Reshaping an antibody against a phosphopantetheine-binding protein

The surface this antibody covers is a mostly helical patch on a phosphopantetheine-binding protein from Kribbella flavida. Leucine, methionine and isoleucine side chains give it an oily character, broken up by hydroxyls, a few charges and exposed backbone. All structures here are computed, and the effect of each change is inferred from those models rather than measured.

Target: MEHLQQTWPDAFEETVRSLLPAYPAQQPLPPDASFRSVGLDSLGIMTLVMRLQQRFAVRFPPAVVAIANFETPAAAWRTVSAALDDNS

Starting antibody Fv: VH: EVQLVQSGPEVKKPGASIKVSCRASGYTFTSHAITWVRQAPGQGLEWMGWIIPRYGTTNSAQKFQGRVTMTTDTSTSTAYMEVRSLRSDDTAVYYCARMSLIFPTSSDDDYWGQGTLVTVSS VL: DIVMTQSPLSLPVTLGQPASISCRSSRGILNSDGNNLLNWFQQRPGQSPRRLIHNASNRDSGVPDRFSGSGSRTDFTLKISRVEAEDVGVYYCMQDYAFPFTFGQGTKVEIK

In silico complex, binder last:
Amino acid sequence: MEHLQQTWPDAFEETVRSLLPAYPAQQPLPPDASFRSVGLDSLGIMTLVMRLQQRFAVRFPPAVVAIANFETPAAAWRTVSAALDDNS
Amino acid sequence: EVQLVQSGPEVKKPGASIKVSCRASGYTFTSHAITWVRQAPGQGLEWMGWIIPRYGTTNSAQKFQGRVTMTTDTSTSTAYMEVRSLRSDDTAVYYCARMSLIFPTSSDDDYWGQGTLVTVSS
Amino acid sequence: DIVMTQSPLSLPVTLGQPASISCRSSRGILNSDGNNLLNWFQQRPGQSPRRLIHNASNRDSGVPDRFSGSGSRTDFTLKISRVEAEDVGVYYCMQDYAFPFTFGQGTKVEIK
């Protein structure tokens, strides 16, 4: 891929949407909007971090587990993607 | 009114385990995380971890991973924190707390249990 | 882990005078919406802790307005504009920016 990856795999989308049951299934997740603006509260973001580690079989180092790295769909996917590259 | 009521004080020998309970009332138990904090005699507060009853997810400080298990029973609105392989330096008051973190609303006050003194005698 | 460093660790104060407690984080704790994820707690003698301030400067419900928080990025301050006898206790800063969340060492405020 020659460009910045702008989409994420279904596994990521499913994990995020499992924490947004009221968000319309037909509406796309805006990559740069805060998770709060689409209905994800603090408990959801804290859980998202843990579930992404589990789903993708990655461990985020302490410097990466800042909440700011998981505030938007794009930021969260970049964080997961970087962790996947480190595991290779 | 929101209340967190903890189990009573305990004296344990090194190598034993302790399970502290924290019964919540006065709010919807799944609406908030339960945080565990300890305080050794004459010392400051030490964050142990949190559990989110809504999702069953936990996080604990690395110091406690492998020895600490946090659970909840939503049918009784009760959180539990177990410390295994107790050492004398685990002597502390253990608190549970309900607090809103990261994005608190202006109406979300914190509430703390009364503390549970655990004494590990050598 | 983010280290939270308080100063002073002991603060003798005179009733009716101002008091100031510093807290420094080992890295910036500003989130993308412009909030510094810093909390201040009070623990009166023999009592459980109570949060006074969230997001560096926002007072929790029922906290007297003599308590104010300020600062940004790494340097934060809790001020008591006029110390009262009930303000005796230990004050802790805490960050909720990155796991694990961490407390400062505490600052003991006592009347001299």

H: and L: mark the antibody's heavy and light chains, and target residues have no prefix. Numbering runs sequentially along each chain. Each trial modifies the incumbent, the best design so far, and is compared with it.

What does H:I102->G + L:D33->Y do? Prediction: it makes a far poorer predicted binder. In CDR-H3, H:I102 rests against M46 and I67, while L:D33 in CDR-L1 forms a salt bridge with R36. Glycine removes a hydrophobic side chain and tyrosine removes a charge. The variant cannot be placed reliably on the target, and either loss could be responsible.

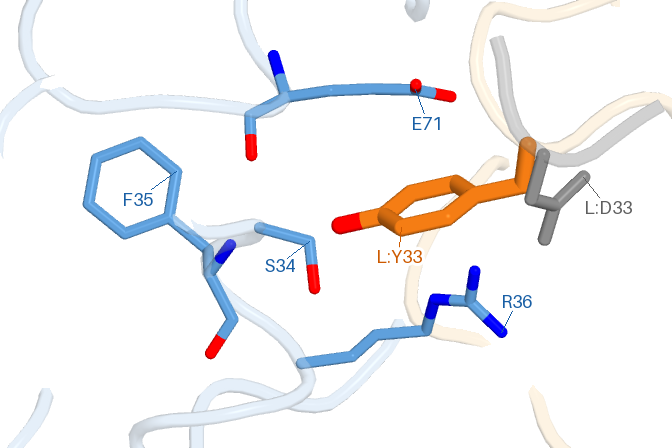
L:D33->Y overlaid on the earlier pose near R36 and E71, with the old side chain gray, the new one orange and target residues blue. These views use one predicted model apiece and draw its polar contacts as dashes; the text follows the consensus of the predictions, so the two can differ.

How does H:Y55->T fare? Prediction: it is expected to reduce affinity sharply. This CDR-H2 tyrosine lies against L19, L43 and T47, and with threonine there, no convincing binding mode emerges. The short side chain probably cannot cover the surface that the ring spans.

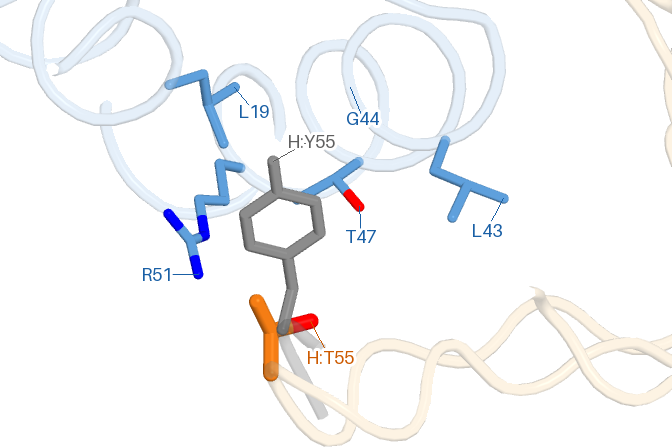
H:Y55->T on the earlier pose, beside L19, L43 and T47.

What about H:L101->F + L:D33->Y + L:A98->V? Prediction: it badly underperforms in silico. H:L101 makes a backbone hydrogen bond to S42, L:D33 pairs with R36, and L:A98 touches A66. All three side chains grow, and the docking becomes uncertain. Crowding and the missing charge are both plausible causes.

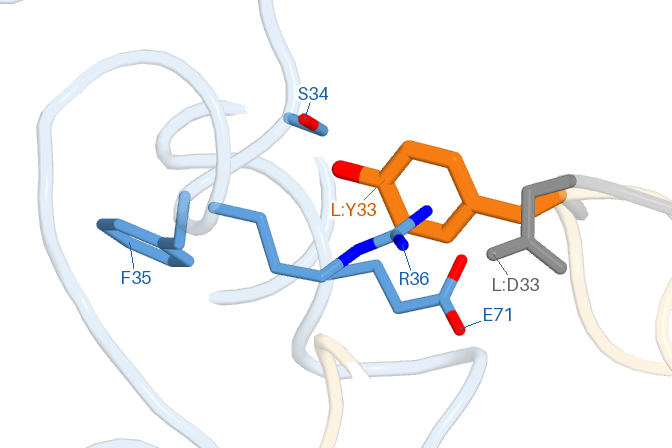
L:D33->Y on the earlier pose, near F35, R36 and E71.

What follows from L:Y97->V? Prediction: modelled affinity falls steeply. The CDR-L3 tyrosine contacts A66 and A68, and its backbone hydrogen-bonds to that of I67. With valine, the antibody shifts and this position meets P62 instead. H:Y55 gains hydrogen bonds, but H:I52 leaves M46 and H:F103 loses its packing with R36 and S42. The ring seems to help set the position of both chains.

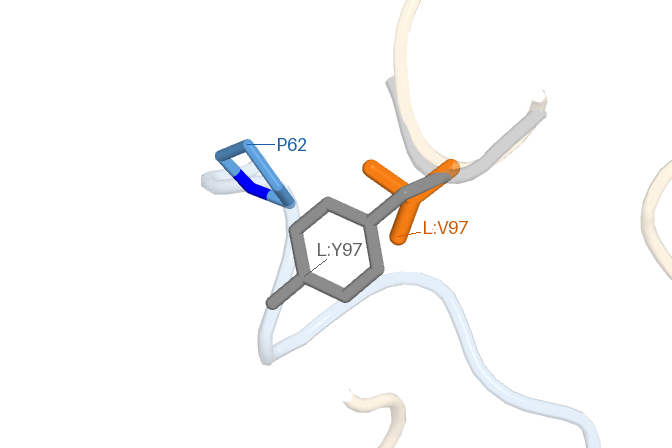
L:Y97->V beside P62, with the old binder laid onto the new pose.

And H:T30->W + L:D33->Y? Prediction: this is a much poorer predicted binder. H:T30 in CDR-H1 only grazes L43, so tryptophan adds bulk at the rim, while tyrosine again removes the charge facing R36. No dependable complex results. Suspicion falls on L:D33->Y, though it has only appeared alongside other changes.

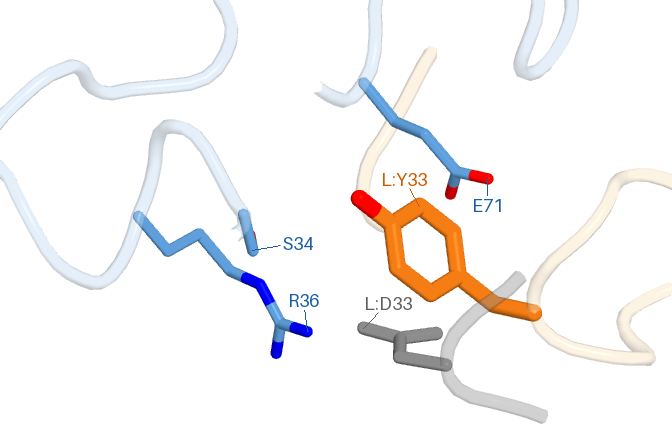
L:D33->Y with S34, R36 and E71.

Where does H:T30->N + H:L101->I + L:Y97->D lead? Prediction: to a large drop in expected affinity. The heavy-chain changes sit near L43 and S42, while aspartate replaces the ring lying against A66 and A68. The model finds no secure fit. A charge may suit those alanines poorly, but its effect is not isolated.

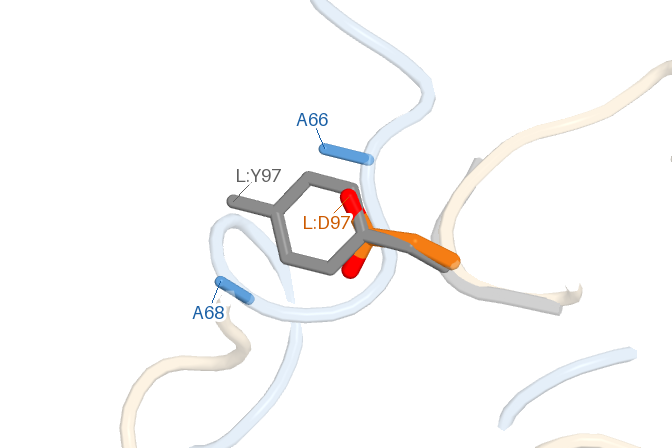
L:Y97->D on the earlier pose, next to A66 and A68.

What does H:A33->E + L:S32->N do? Prediction: it outperforms the starting design in silico and becomes the incumbent. H:E33 only brushes L43, as the alanine did. L:S32 had a hydrogen bond to E71, whereas L:N32 sits against A63 and bonds to it backbone to backbone.

The antibody also shifts. H:Y55 gains a hydrogen bond to D41, H:T57 reaches M50 and H:F103 meets M46. In exchange, H:F103 leaves R36, L:Y97 leaves A66 and L:F99 leaves V49. The benefit may lie in this new seating as a whole, and neither change can claim it alone.

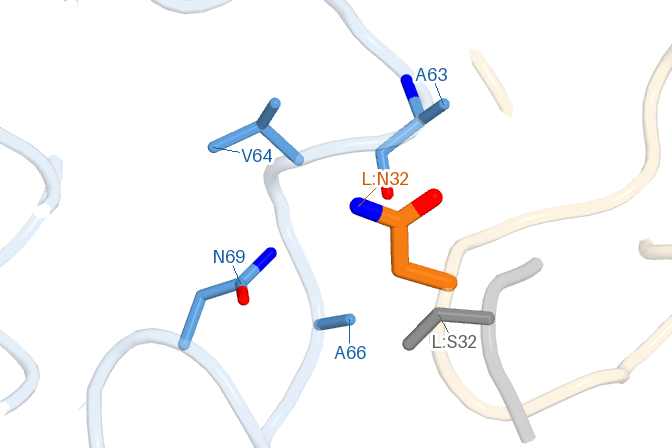
L:S32->N near A63, V64 and N69, with the old binder laid onto the new pose.

How does H:I52->F + H:T57->S + H:F103->K fare? Prediction: it is expected to reduce affinity greatly. In the new incumbent, H:I52 touches L43, H:T57 hydrogen-bonds to T47 and contacts M50, and H:F103 nestles among S42, M46, V65, A66 and I67. The variant has no trustworthy placement. Lysine in that largely nonpolar site is a likely cost, although the two CDR-H2 changes may contribute.

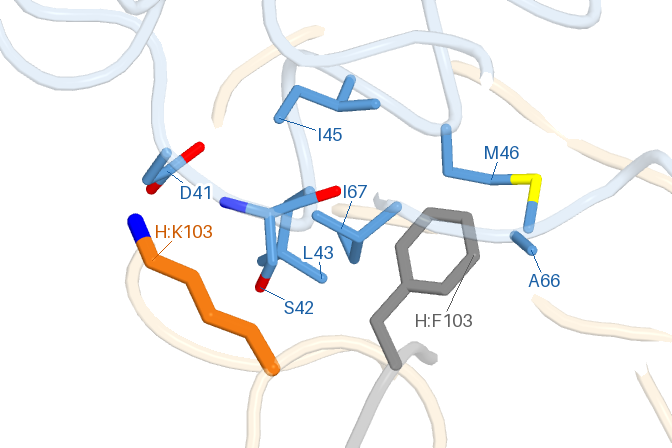
H:F103->K on the earlier pose, among S42, M46, A66 and I67.

What about H:Y55->R + H:T57->V + L:D33->K? Prediction: it falls far behind in silico. Arginine replaces the tyrosine bonded to D41, and valine lacks a hydroxyl to offer T47. L:D33 now lies against A66 and I67 and hydrogen-bonds to the backbone of I67 and A68, a role lysine seems ill suited to fill. With the docking unresolved, these effects cannot be separated.

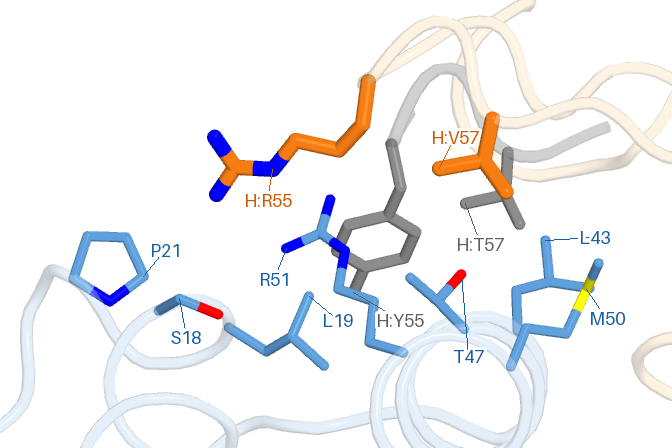
H:Y55->R + H:T57->V on the earlier pose, near L19, L43, T47 and M50.

What happens with H:Y55->K? Prediction: the result is a far poorer predicted binder. Tyrosine covers L19, L43, G44 and T47 while bonding to D41. Lysine could in principle pair with that aspartate, yet no clear binding mode appears. Together with the threonine result, this suggests that the broad, flat ring matters.

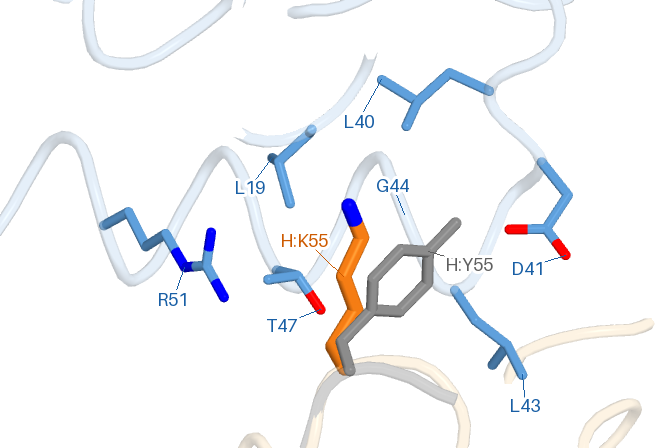
H:Y55->K on the earlier pose, with L19, D41, L43 and T47.

And H:F103->M + L:Y97->Q? Prediction: computed affinity drops a long way. H:F103 spans the surface from S42 to I67, while L:Y97 now contacts P62 and A63 and bonds to the A63 backbone. Both rings give way to flexible side chains, which may fill these spaces less well, and the modelled complex becomes unreliable.

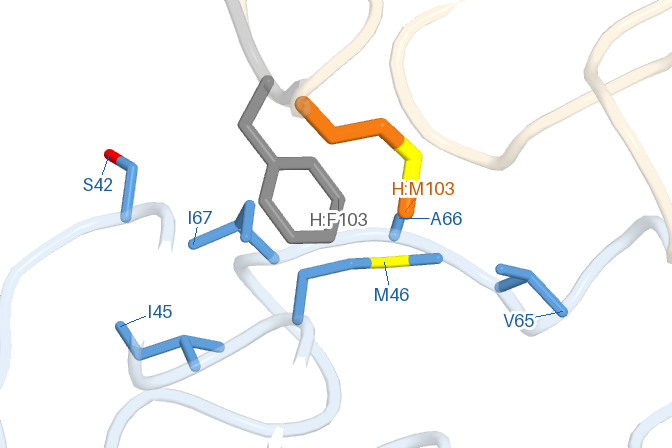
H:F103->M among S42, I45, M46 and I67.

What comes of H:Y55->L + L:L30->I + L:Y97->W? Prediction: it underperforms by a wide margin in silico. Leucine keeps H:55 hydrophobic but has no hydroxyl for D41, and tryptophan enlarges the ring beside P62 and A63. L:L30 only skims A63. The variant's position is uncertain, and the two tyrosine replacements are the likelier causes.

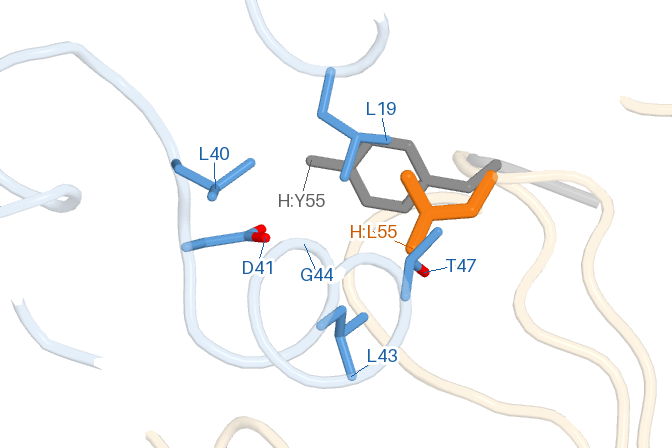
H:Y55->L on the earlier pose, near L19, D41, L43 and T47.

How does H:S31->V + H:F103->L + L:D33->N compare? Prediction: it is a much poorer predicted binder. H:S31 has only a glancing contact with L43, but the other two positions are closely engaged. Leucine offers less surface to M46 and its neighbours, and asparagine removes the charge beside the I67 and A68 backbone. Either might explain why no firm placement is found.

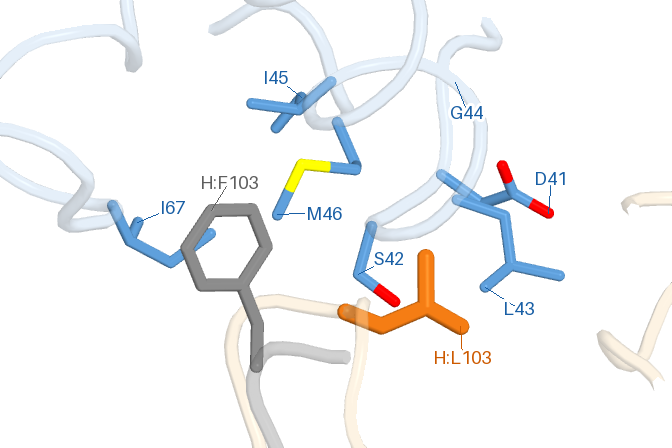
H:F103->L on the earlier pose, beside S42, I45, M46 and I67.

What does H:S31->K + L:L30->V + L:N31->R do? Prediction: it is expected to reduce affinity substantially. The first two positions remain on the fringes of L43 and A63. Arginine keeps the contact L:N31 had with A63, touches V65 and bonds to its backbone. However, L:D33 loses its packing with A66 and I67 and its bond to the I67 backbone, which may outweigh anything gained.

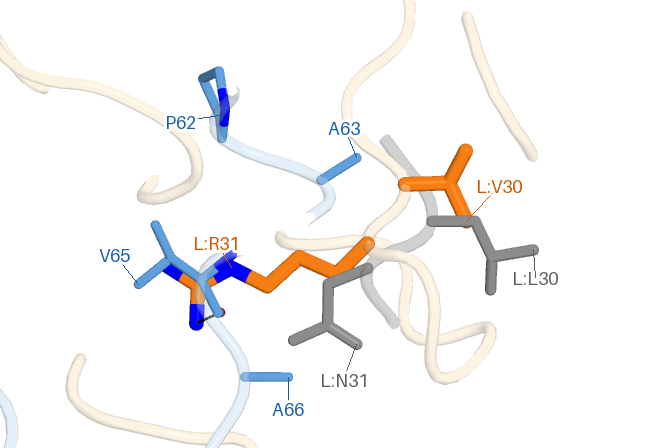
L:N31->R + L:L30->V near P62, A63, V65 and A66.

What about H:I102->V? Prediction: it is expected to enhance affinity, and it is carried forward. Isoleucine presses against M46, whereas valine, one carbon smaller, only grazes M46 and V65. Meanwhile H:E33 settles against L43. A small adjustment in fit is possible, but the contacts do not clearly explain the gain.

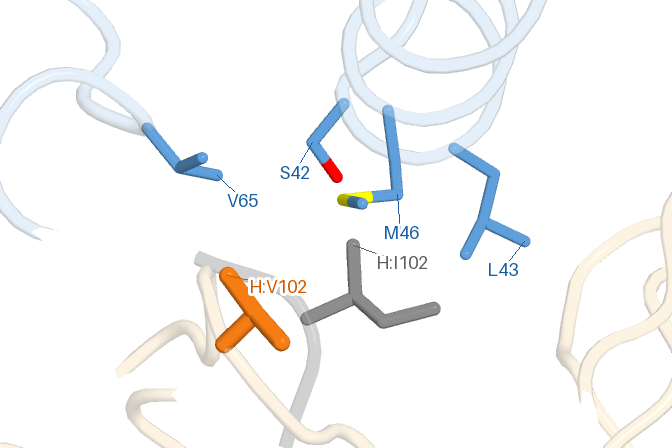
H:I102->V with S42, L43, M46 and V65.

Where does H:R54->K + H:P104->A + L:D96->N lead? Prediction: expected affinity is essentially unchanged, so the incumbent stays. Lysine preserves the salt bridge from H:54 to D41, and the other two positions have no consistent target contact before or after. H:V102 gains L43 and H:F103 gains I45, while L:N31 loses a bond to the V65 backbone and L:F99 loses M46. These exchanges may cancel out.

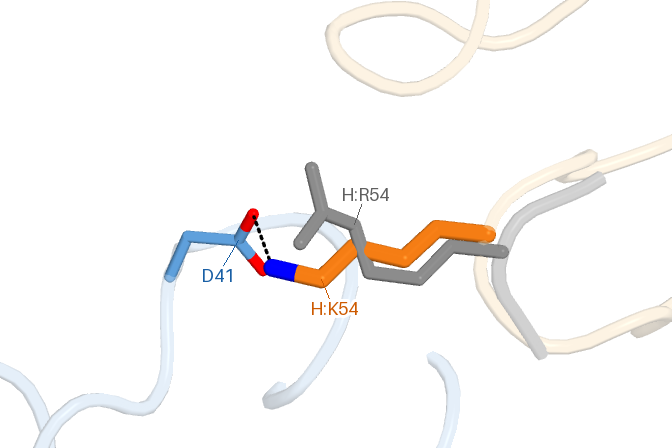
H:R54->K beside D41.

How does H:R54->K + H:V102->I + L:F101->Y fare? Prediction: it is a better predicted binder and becomes the incumbent. Lysine again pairs with D41, the restored isoleucine contacts L43 and M46, and L:101 has no lasting target contact with either ring. H:I52 gains M46, and H:F103 adds I45 and a backbone hydrogen bond to S42. Against that, H:E33 loses its packing with L43, and bonds from H:Y55 to R51 and from L:N31 to V65 disappear.

Fuller hydrophobic packing may help. Yet valine beat isoleucine when changed alone, so the reversal cannot simply take the credit.

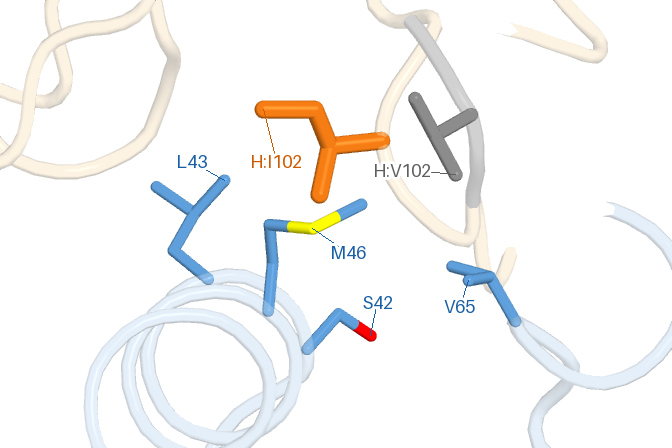
H:V102->I with S42, L43, M46 and V65.

This last design is the best overall, a far better predicted binder than the start, with a confidently modelled interface. It carries H:A33->E + H:R54->K + L:S32->N + L:F101->Y, with H:102 back at its original isoleucine.

Final design: VH: EVQLVQSGPEVKKPGASIKVSCRASGYTFTSHEITWVRQAPGQGLEWMGWIIPKYGTTNSAQKFQGRVTMTTDTSTSTAYMEVRSLRSDDTAVYYCARMSLIFPTSSDDDYWGQGTLVTVSS VL: DIVMTQSPLSLPVTLGQPASISCRSSRGILNNDGNNLLNWFQQRPGQSPRRLIHNASNRDSGVPDRFSGSGSRTDFTLKISRVEAEDVGVYYCMQDYAFPYTFGQGTKVEIK

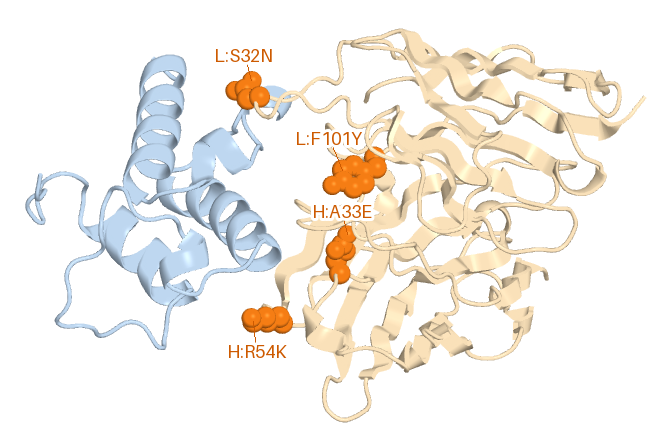
The final complex, with the target pale blue, the binder pale orange and side chains that differ from the start as orange spheres.

What does this target want from a binder? The predictions favor hydrophobic cover over L43, M46 and M50, supplied by H:W50, H:I52 and their neighbours, with isoleucine or valine at H:102 depending on context. They favor tyrosine at H:55, covering L19, L43 and T47 while bonding to D41, and tyrosine at L:97, beside P62 and A63. Single changes support both. Phenylalanine at H:103 and aspartate at L:33 also look important along A66 and I67, although that evidence comes only from combined changes.

Around this core, the favored designs offer arginine or lysine at H:54 for D41, a hydroxyl at H:57 for T47, and asparagine at L:32 against A63. The predictions argue against trading the interface rings for small, flexible or charged side chains, against removing the L:33 carboxylate, and against gaining a contact in CDR-L1 at the expense of a neighbour's hold on the target backbone.